Biochemist: What surface of the target does this nanobody cover?

Structural biologist: A largely hydrophobic helical face of the sulfur relay protein TusB/DsrH from Ferrimonas, together with neighbouring loops and strands that offer backbone groups and acidic side chains. All the structures and binding outcomes we discuss are computed, not measured.

Biochemist: We number each chain sequentially, with no antibody scheme.

The target is: MTVLHTLSRLAGSPAALADTLAYLTPGSALMLYQDAVAMAAQPRFAEVLAPYSLFLLGPDLQARGLTAVLPATTVDYPGFVALTLQYDNVQAW

The starting nanobody is: QLQLVESGGGLVQAGGSMRLSCAASRNIIDYVTGWHRQAPGKQRELVAKIALGLTRYADSVKGRFTISRDNTKNTVYLQMNSLKVEDTAVYYCAARDVYLGRWYWGQGTQVTVSS

Predicted starting complex, target first:
Amino acid sequence: MTVLHTLSRLAGSPAALADTLAYLTPGSALMLYQDAVAMAAQPRFAEVLAPYSLFLLGPDLQARGLTAVLPATTVDYPGFVALTLQYDNVQAW
Amino acid sequence: QLQLVESGGGLVQAGGSMRLSCAASRNIIDYVTGWHRQAPGKQRELVAKIALGLTRYADSVKGRFTISRDNTKNTVYLQMNSLKVEDTAVYYCAARDVYLGRWYWGQGTQVTVSS
């Protein structure tokens, strides 16, 4: 019924990211963690990510020395766990 | 590496109660833990899950089942009240490592509800 979508890898380009997310309904919850947080630190991904309710794992940003420049909710590790509970399913891309 | 062992299943009459336990081999504070069930000829389905004091239940069990977790004992419980014949299934304890995306499953315990 409700799904939390997750990405853990950095897309090679905005076009590649758009292809990955082609079937994802606008407004969906999208969690970026691991290397994928880097996409929230680069304005070139803003248009592709704008349709979604974006979440970021703060520790992964910090570990990479990154600052998010796109609108997003930043969560810590316990927040990520709680977020996955709030949805019926978790779908990795 | 994480092992889950269920206990407490068996035969119970409809309307009765049963409590399942799931012992984990290590600390589970950072896991989403819960119970799934599989009836004969059906797909495995979520029953209940718990993390950080928050719970989520399948509609079919709301008001009858209660999940709880004791992090100091690394144990997850399922209290099943007002049992129905359609609750008959193998019940599996599950844990999900959210960061690695890994699932851990117990071997299952049979619950049989007779009329």
């Amino acid at each position: 019924m409700t799904v939390l979508h997750t990405l853990s890898r950095l897309a090679g380009s905005p076009a590649a990211l758009a292809d990955t997310l082609a079937y994802l309904t606008p407004g969906s919850a999208l969690m970026l963690y691991q290397d994928a947080v880097a996409m929230a630190a680069q304005p070139r991904f803003a248009e592709v990510l704008a349709p979604y309710s974006l979440f970021l794992l703060g520790p992964d940003l910090q570990a990479r020395g990154l600052t998010a420049v796109l609108p997003a909710t930043t969560v810590d590790y316990p927040g990520f766990v709680a977020l996955t509970l709030q949805y019926d399913n978790v779908q990795a891309w | 590496q994480l092992q889950l062992v269920e206990s407490g299943g068996g035969l119970v009459q409809a309307g009765g109660s049963m409590r399942l336990s799931c012992a984990a081999s290590r600390n589970i504070i950072d896991y989403v833990t819960g119970w799934h069930r599989q009836a004969p000829g059906k797909q495995r389905e979520l029953v209940a899950k718990i993390a950080l004091g928050l719970t989520r239940y399948a509609d079919s069990v709301k008001g009858r089942f209660t999940i709880s977790r004791d992090n100091t004992k690394n144990t997850v419980y399922l209290q099943m009240n007002s049992l129905k014949v359609e609750d008959t299934a193998v019940y599996y304890c599950a844990a999900r490592d959210v960061y690695l995306g890994r699932w851990y499953w117990g071997q299952g315990t049979q619950v049989t509800v007779s009329s």

Is binding gained or reduced with L100R?

Structural biologist: Gained, and the predicted gain is large. Neither leucine nor arginine at this CDR3 position keeps a steady contact with the target, and the binder's Lys49 loses its hydrogen bond to the backbone of target Asp88, so the contacts don't explain it. This mutant becomes the reference, the design we build on and compare against.

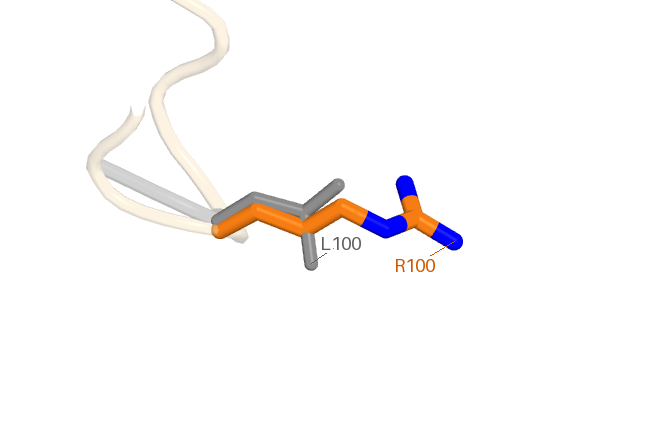
L100R, with the old side chain gray and the new one orange; target residues, blue in close-ups, are too distant to be drawn here. In every panel, a dashed line is a polar contact in that particular model; the text follows the consensus of the predictions, so the two can differ.

Biochemist: After I50P, does the binder attach better than before?

Structural biologist: No, it is predicted to attach far less well. Ile50 in CDR2 only grazes target Leu85, yet the mutant has no reliable bound arrangement. Proline restricts the backbone and removes an amide hydrogen, so it may distort this part of the nanobody.

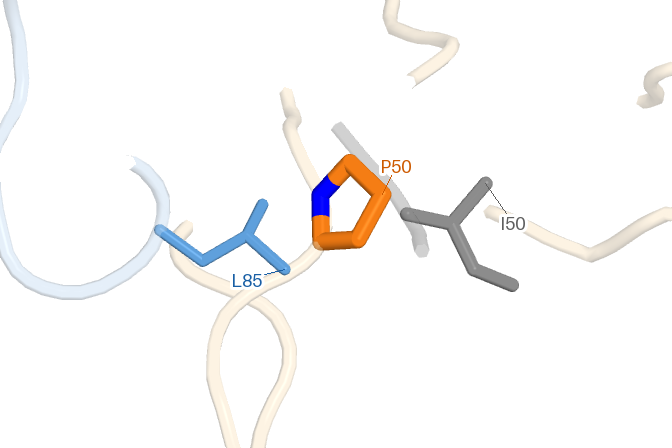
I50P, laid onto the reference pose beside target Leu85.

Biochemist: Does the V98F mutant bind less well than the reference?

Structural biologist: Yes, far less well in the prediction. Val98 in CDR3 nestles against Phe80, Val81 and Thr84 on the target helix. With phenylalanine, the binder can't be placed with confidence. I infer that the space suits a compact hydrophobic group and is too tight for a ring.

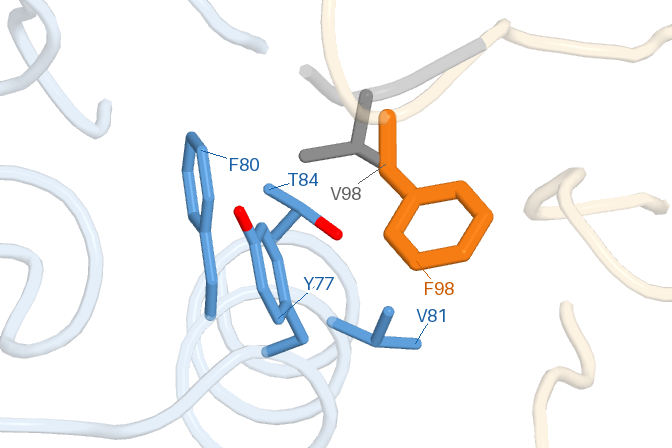
V98F with target Tyr77, Phe80, Val81 and Thr84.

Biochemist: Does binding get worse or better with A51W?

Structural biologist: Much worse, the prediction says. Ala51 in CDR2 lightly brushes target Val81 and Leu85, and no convincing complex emerges with tryptophan. A light contact needn't mean spare room, and the bulky indole may push the loop off the helix.

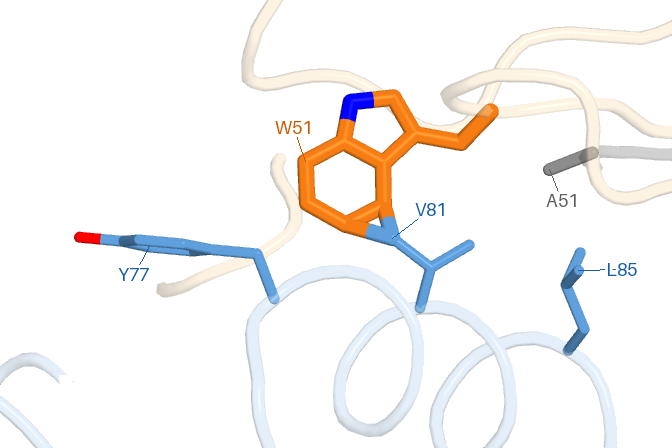
A51W with target Tyr77, Val81 and Leu85.

Biochemist: Does I50F make the binder stickier?

Structural biologist: No, it is predicted to be far less sticky. Phenylalanine skims target Leu85 just as isoleucine does, so the contacts offer no explanation. Since proline also fares badly, Ile50 may matter for the shape of CDR2 itself.

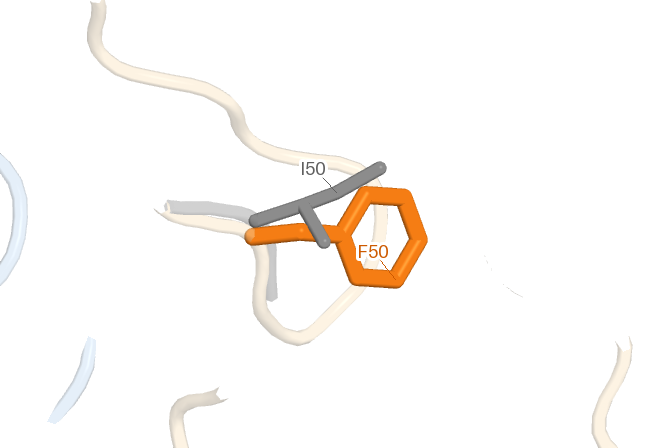
I50F, with no target residue near enough to be drawn.

Biochemist: Would you estimate that R56G improves, impairs or maintains binding?

Structural biologist: I expect it to impair binding severely. Arg56 in CDR2 forms a salt bridge with target Asp88, hydrogen bonds to Thr2 and the Gln86 backbone, and lies along Leu85, Gln86 and Tyr87. Glycine offers neither the charge nor the reach, which probably explains why the mutant has no dependable placement.

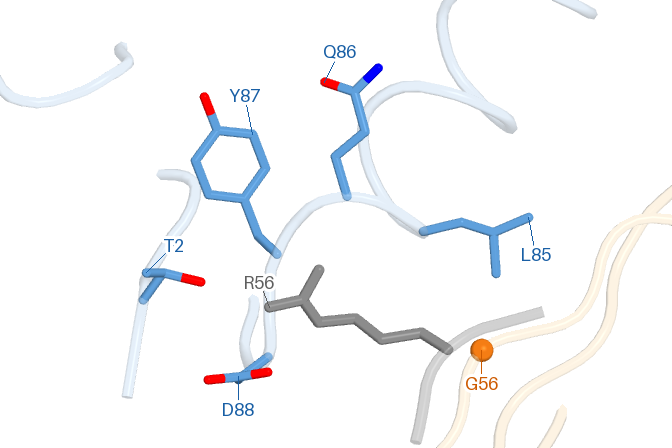
R56G with target Thr2, Leu85, Gln86, Tyr87 and Asp88.

Biochemist: Is binding gained or reduced with Y99V?

Structural biologist: Greatly reduced, as computed. Tyr99 in CDR3 sits among target Tyr33, Gln34, Leu57, Asp60 and Tyr77. It hydrogen bonds to Asp60, and its backbone bonds to Gln34. The valine mutant yields no trustworthy complex, plausibly because a short, nonpolar side chain can neither fill that site nor bond to the carboxylate.

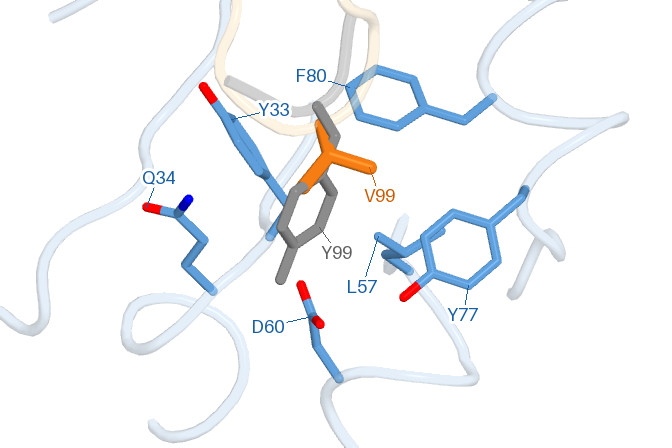
Y99V with target Tyr33, Gln34, Leu57, Asp60 and Tyr77.

Biochemist: Does the Y99W mutant bind less well than the reference?

Structural biologist: Yes, predicted binding is far weaker, and the binder's position becomes uncertain. Tryptophan is aromatic too, but it is wider and lacks tyrosine's hydroxyl. The site around target Asp60 seems to need a particular shape and polar group.

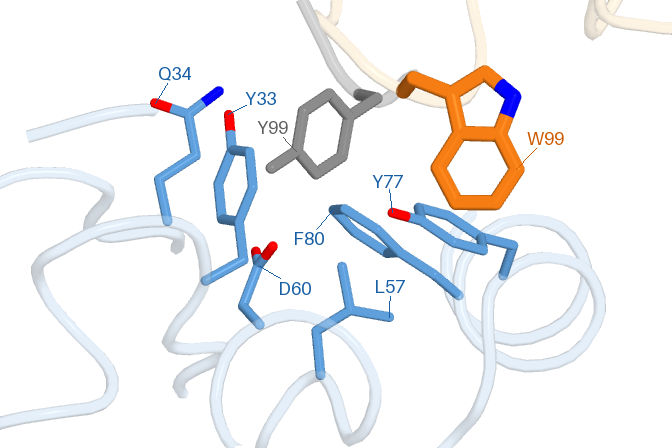
Y99W, laid onto the reference pose among target Tyr33, Gln34, Leu57, Asp60 and Tyr77.

Biochemist: And G101R, does that mutant bind less well?

Structural biologist: Yes, much less well by prediction. Gly101 in CDR3 has no lasting target contact. Arginine reaches target Tyr33 and Ala92, but binder Leu54 comes away from target Leu85, and binder Val98 from target Val81. Accommodating the long side chain may shift the binder on the helix, costing more than the new contacts bring.

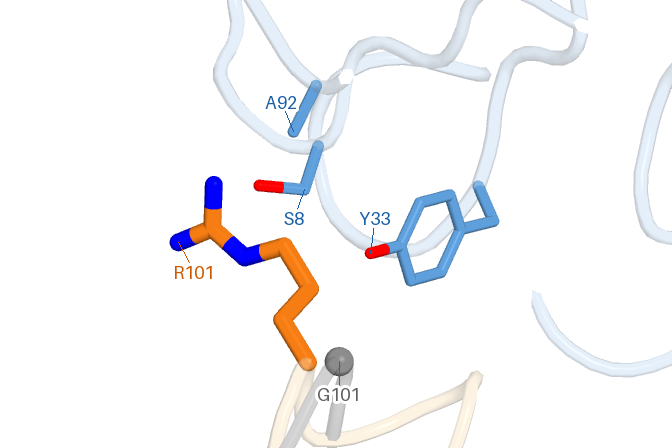
G101R with target Ser8, Tyr33 and Ala92.

Biochemist: Does binding get worse or better with Y99F?

Structural biologist: It is expected to get far worse. Phenylalanine keeps the ring and drops only the hydroxyl, yet the binder no longer settles into a credible position. That points to the hydrogen bond with target Asp60 as a key part of what tyrosine supplies.

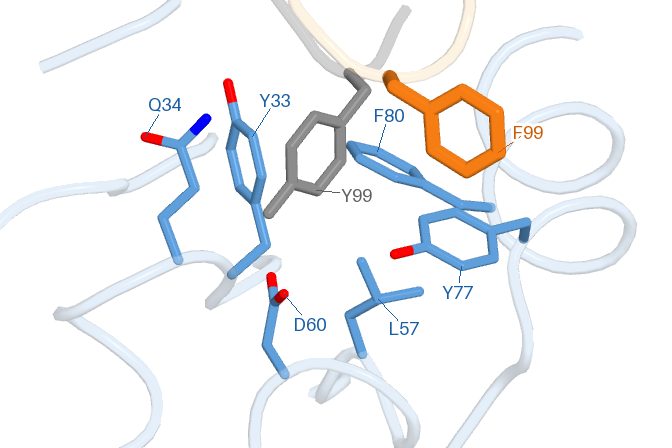
Y99F, laid onto the reference pose among target Tyr33, Gln34, Leu57, Asp60 and Tyr77.

Biochemist: Does K49N make the binder stickier?

Structural biologist: No, far less sticky, as modelled. In the reference, Lys49 of CDR2 rests against target Leu85 and donates hydrogen bonds to the backbone of Thr84 and Tyr87, where the helix ends. Exposed carbonyls at a helix end suit a positive amine. Asparagine is neutral and probably too short to reach them, and the mutant gives no clear binding mode.

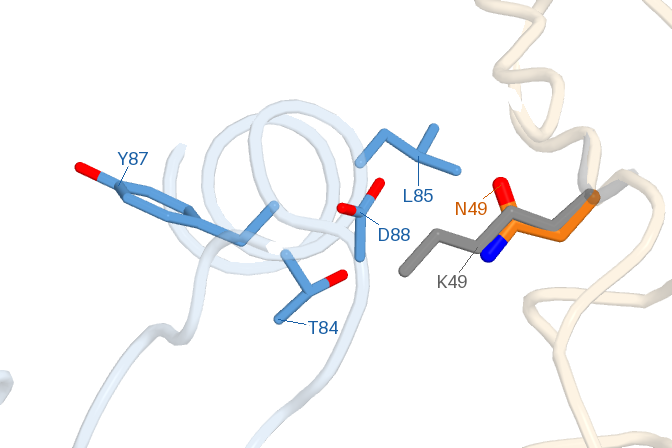
K49N, laid onto the reference pose with target Thr84, Leu85, Tyr87 and Asp88.

Biochemist: What is your estimate for G101N: does it improve, impair or maintain binding?

Structural biologist: It improves predicted binding. Where glycine makes no steady contact, asparagine just brushes target Tyr33 and Ala92. Binder Val98 loses contact with target Val81, as it does in the arginine mutant, but binder Leu54 is not pulled from target Leu85. A modest side chain may fit this edge with less disruption, though such light contacts hardly explain the gain. The reference now carries L100R/G101N.

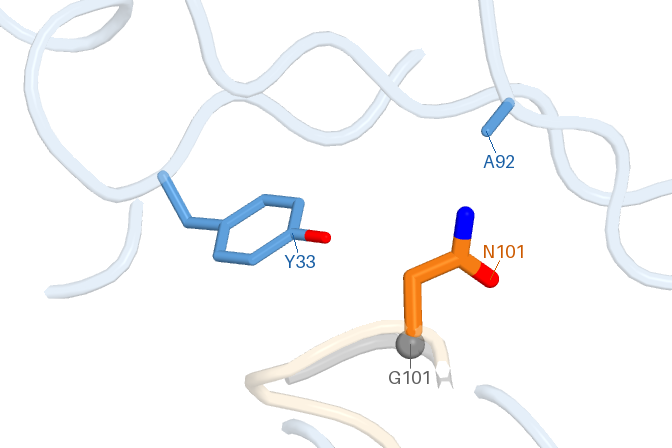
G101N with target Tyr33 and Ala92.

Biochemist: Is binding gained or reduced with R96F?

Structural biologist: Gained, according to the prediction. Both side chains at this CDR3 position lean on Val90, in a target strand. Valine offers nothing to a charged group, so a hydrophobic ring is plausibly the better partner. The change is kept, making the reference R96F/L100R/G101N.

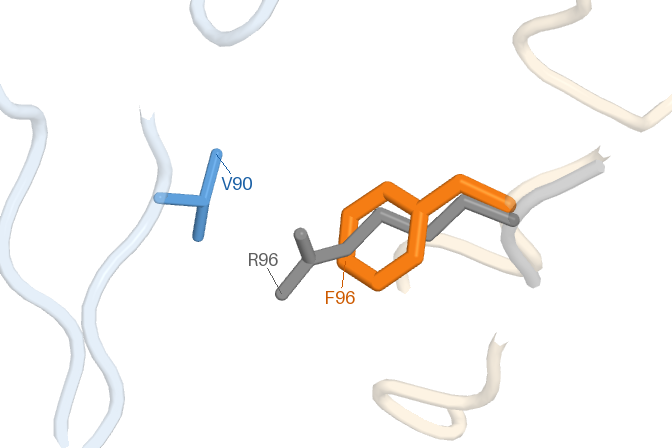
R96F with target Val90.

Biochemist: After R56S, does the binder attach better than before?

Structural biologist: No, modelled attachment is far weaker. Serine only grazes target Leu85, giving up the salt bridge to Asp88, the hydrogen bonds to Thr2 and Gln86, and the packing alongside them. Binder Lys49 also loses its bond to the target's Asp88 backbone, which is present again in the current reference. Binder Ala51 now presses against target Leu85, apparently without making up the loss. As with glycine, a small residue seems unable to stand in for arginine.

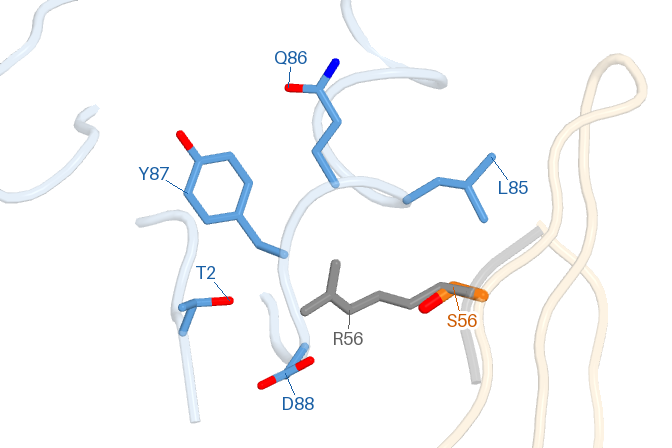
R56S with target Thr2, Leu85, Gln86, Tyr87 and Asp88.

Biochemist: Does the W103N mutant bind less well than the reference?

Structural biologist: No, it is predicted to bind about as well. Neither residue at this CDR3 position engages the target consistently, which fits the lack of effect. The reference keeps Trp103.

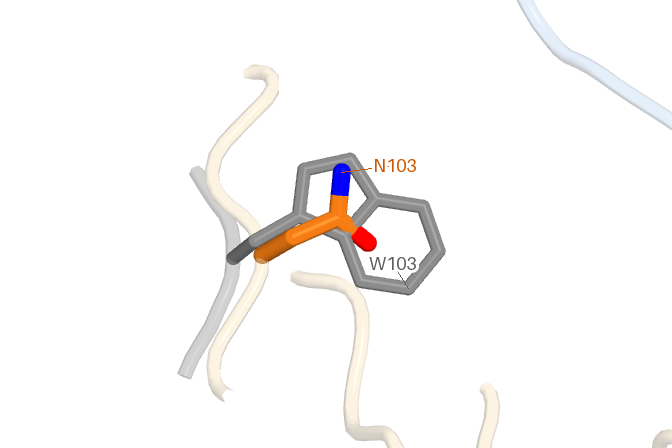
W103N, with no target residue near enough to be drawn.

Biochemist: Does binding get worse or better with Y99R?

Structural biologist: Far worse, by prediction. Of tyrosine's partners on the target, arginine keeps only Tyr77, and the hydrogen bonds to Gln34 and Asp60 disappear. Despite its charge, it forms no salt bridge with Asp60. Binder Asn101 gains hydrogen bonds to target Thr6 and Tyr33 and leans on the latter, while binder Val98 leaves target Thr84. That suggests a loop rearranging without its anchor, and the reference keeps Tyr99.

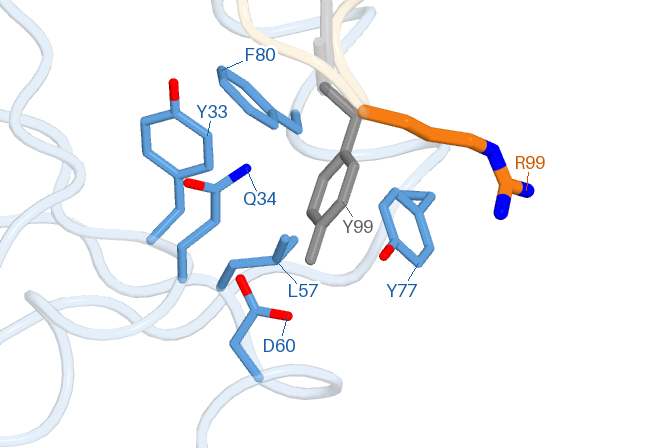
Y99R with target Tyr33, Gln34, Leu57, Asp60 and Tyr77.

Biochemist: Which design comes out best overall?

Structural biologist: R96F/L100R/G101N. It is predicted to bind far better than the starting nanobody, and its interface is modelled with confidence.

Its sequence is: QLQLVESGGGLVQAGGSMRLSCAASRNIIDYVTGWHRQAPGKQRELVAKIALGLTRYADSVKGRFTISRDNTKNTVYLQMNSLKVEDTAVYYCAAFDVYRNRWYWGQGTQVTVSS

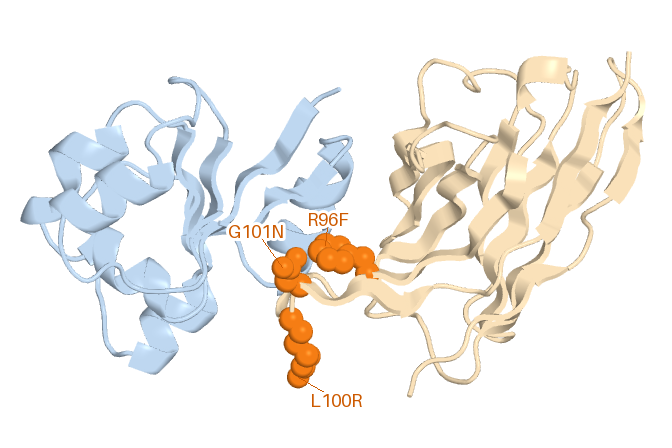
The whole final complex, with the target pale blue, the binder pale orange and the side chains changed by R96F/L100R/G101N as orange spheres.

Biochemist: So what does this target want from a binder?

Structural biologist: The predictions favor hydrophobic cover for the helix, flanked by precise polar anchors. In the final design, binder Val98 meets target Phe80, Thr84 and, once again, Val81. The binder's Val32, Leu52 and Leu54 together cover target Pro78, Val81, Ala82 and Leu85, though no mutant tests them.

The anchors appear to be binder Tyr99, with its ring enclosed and its hydroxyl at target Asp60, and the long, positive Lys49 and Arg56, which engage the target backbone at the helix end and Asp88. Around them, the predictions favor a hydrophobic ring at binder position 96 against target Val90, asparagine at 101, and arginine at 100, whose large benefit has no evident contact behind it.

They argue against shortening the binder's Lys49 or Arg56, replacing Tyr99 even with another aromatic, putting bulky rings at Ala51 or Val98, swapping Ile50 for proline or phenylalanine, and placing arginine at 101, where new contacts come with lost packing on the helix.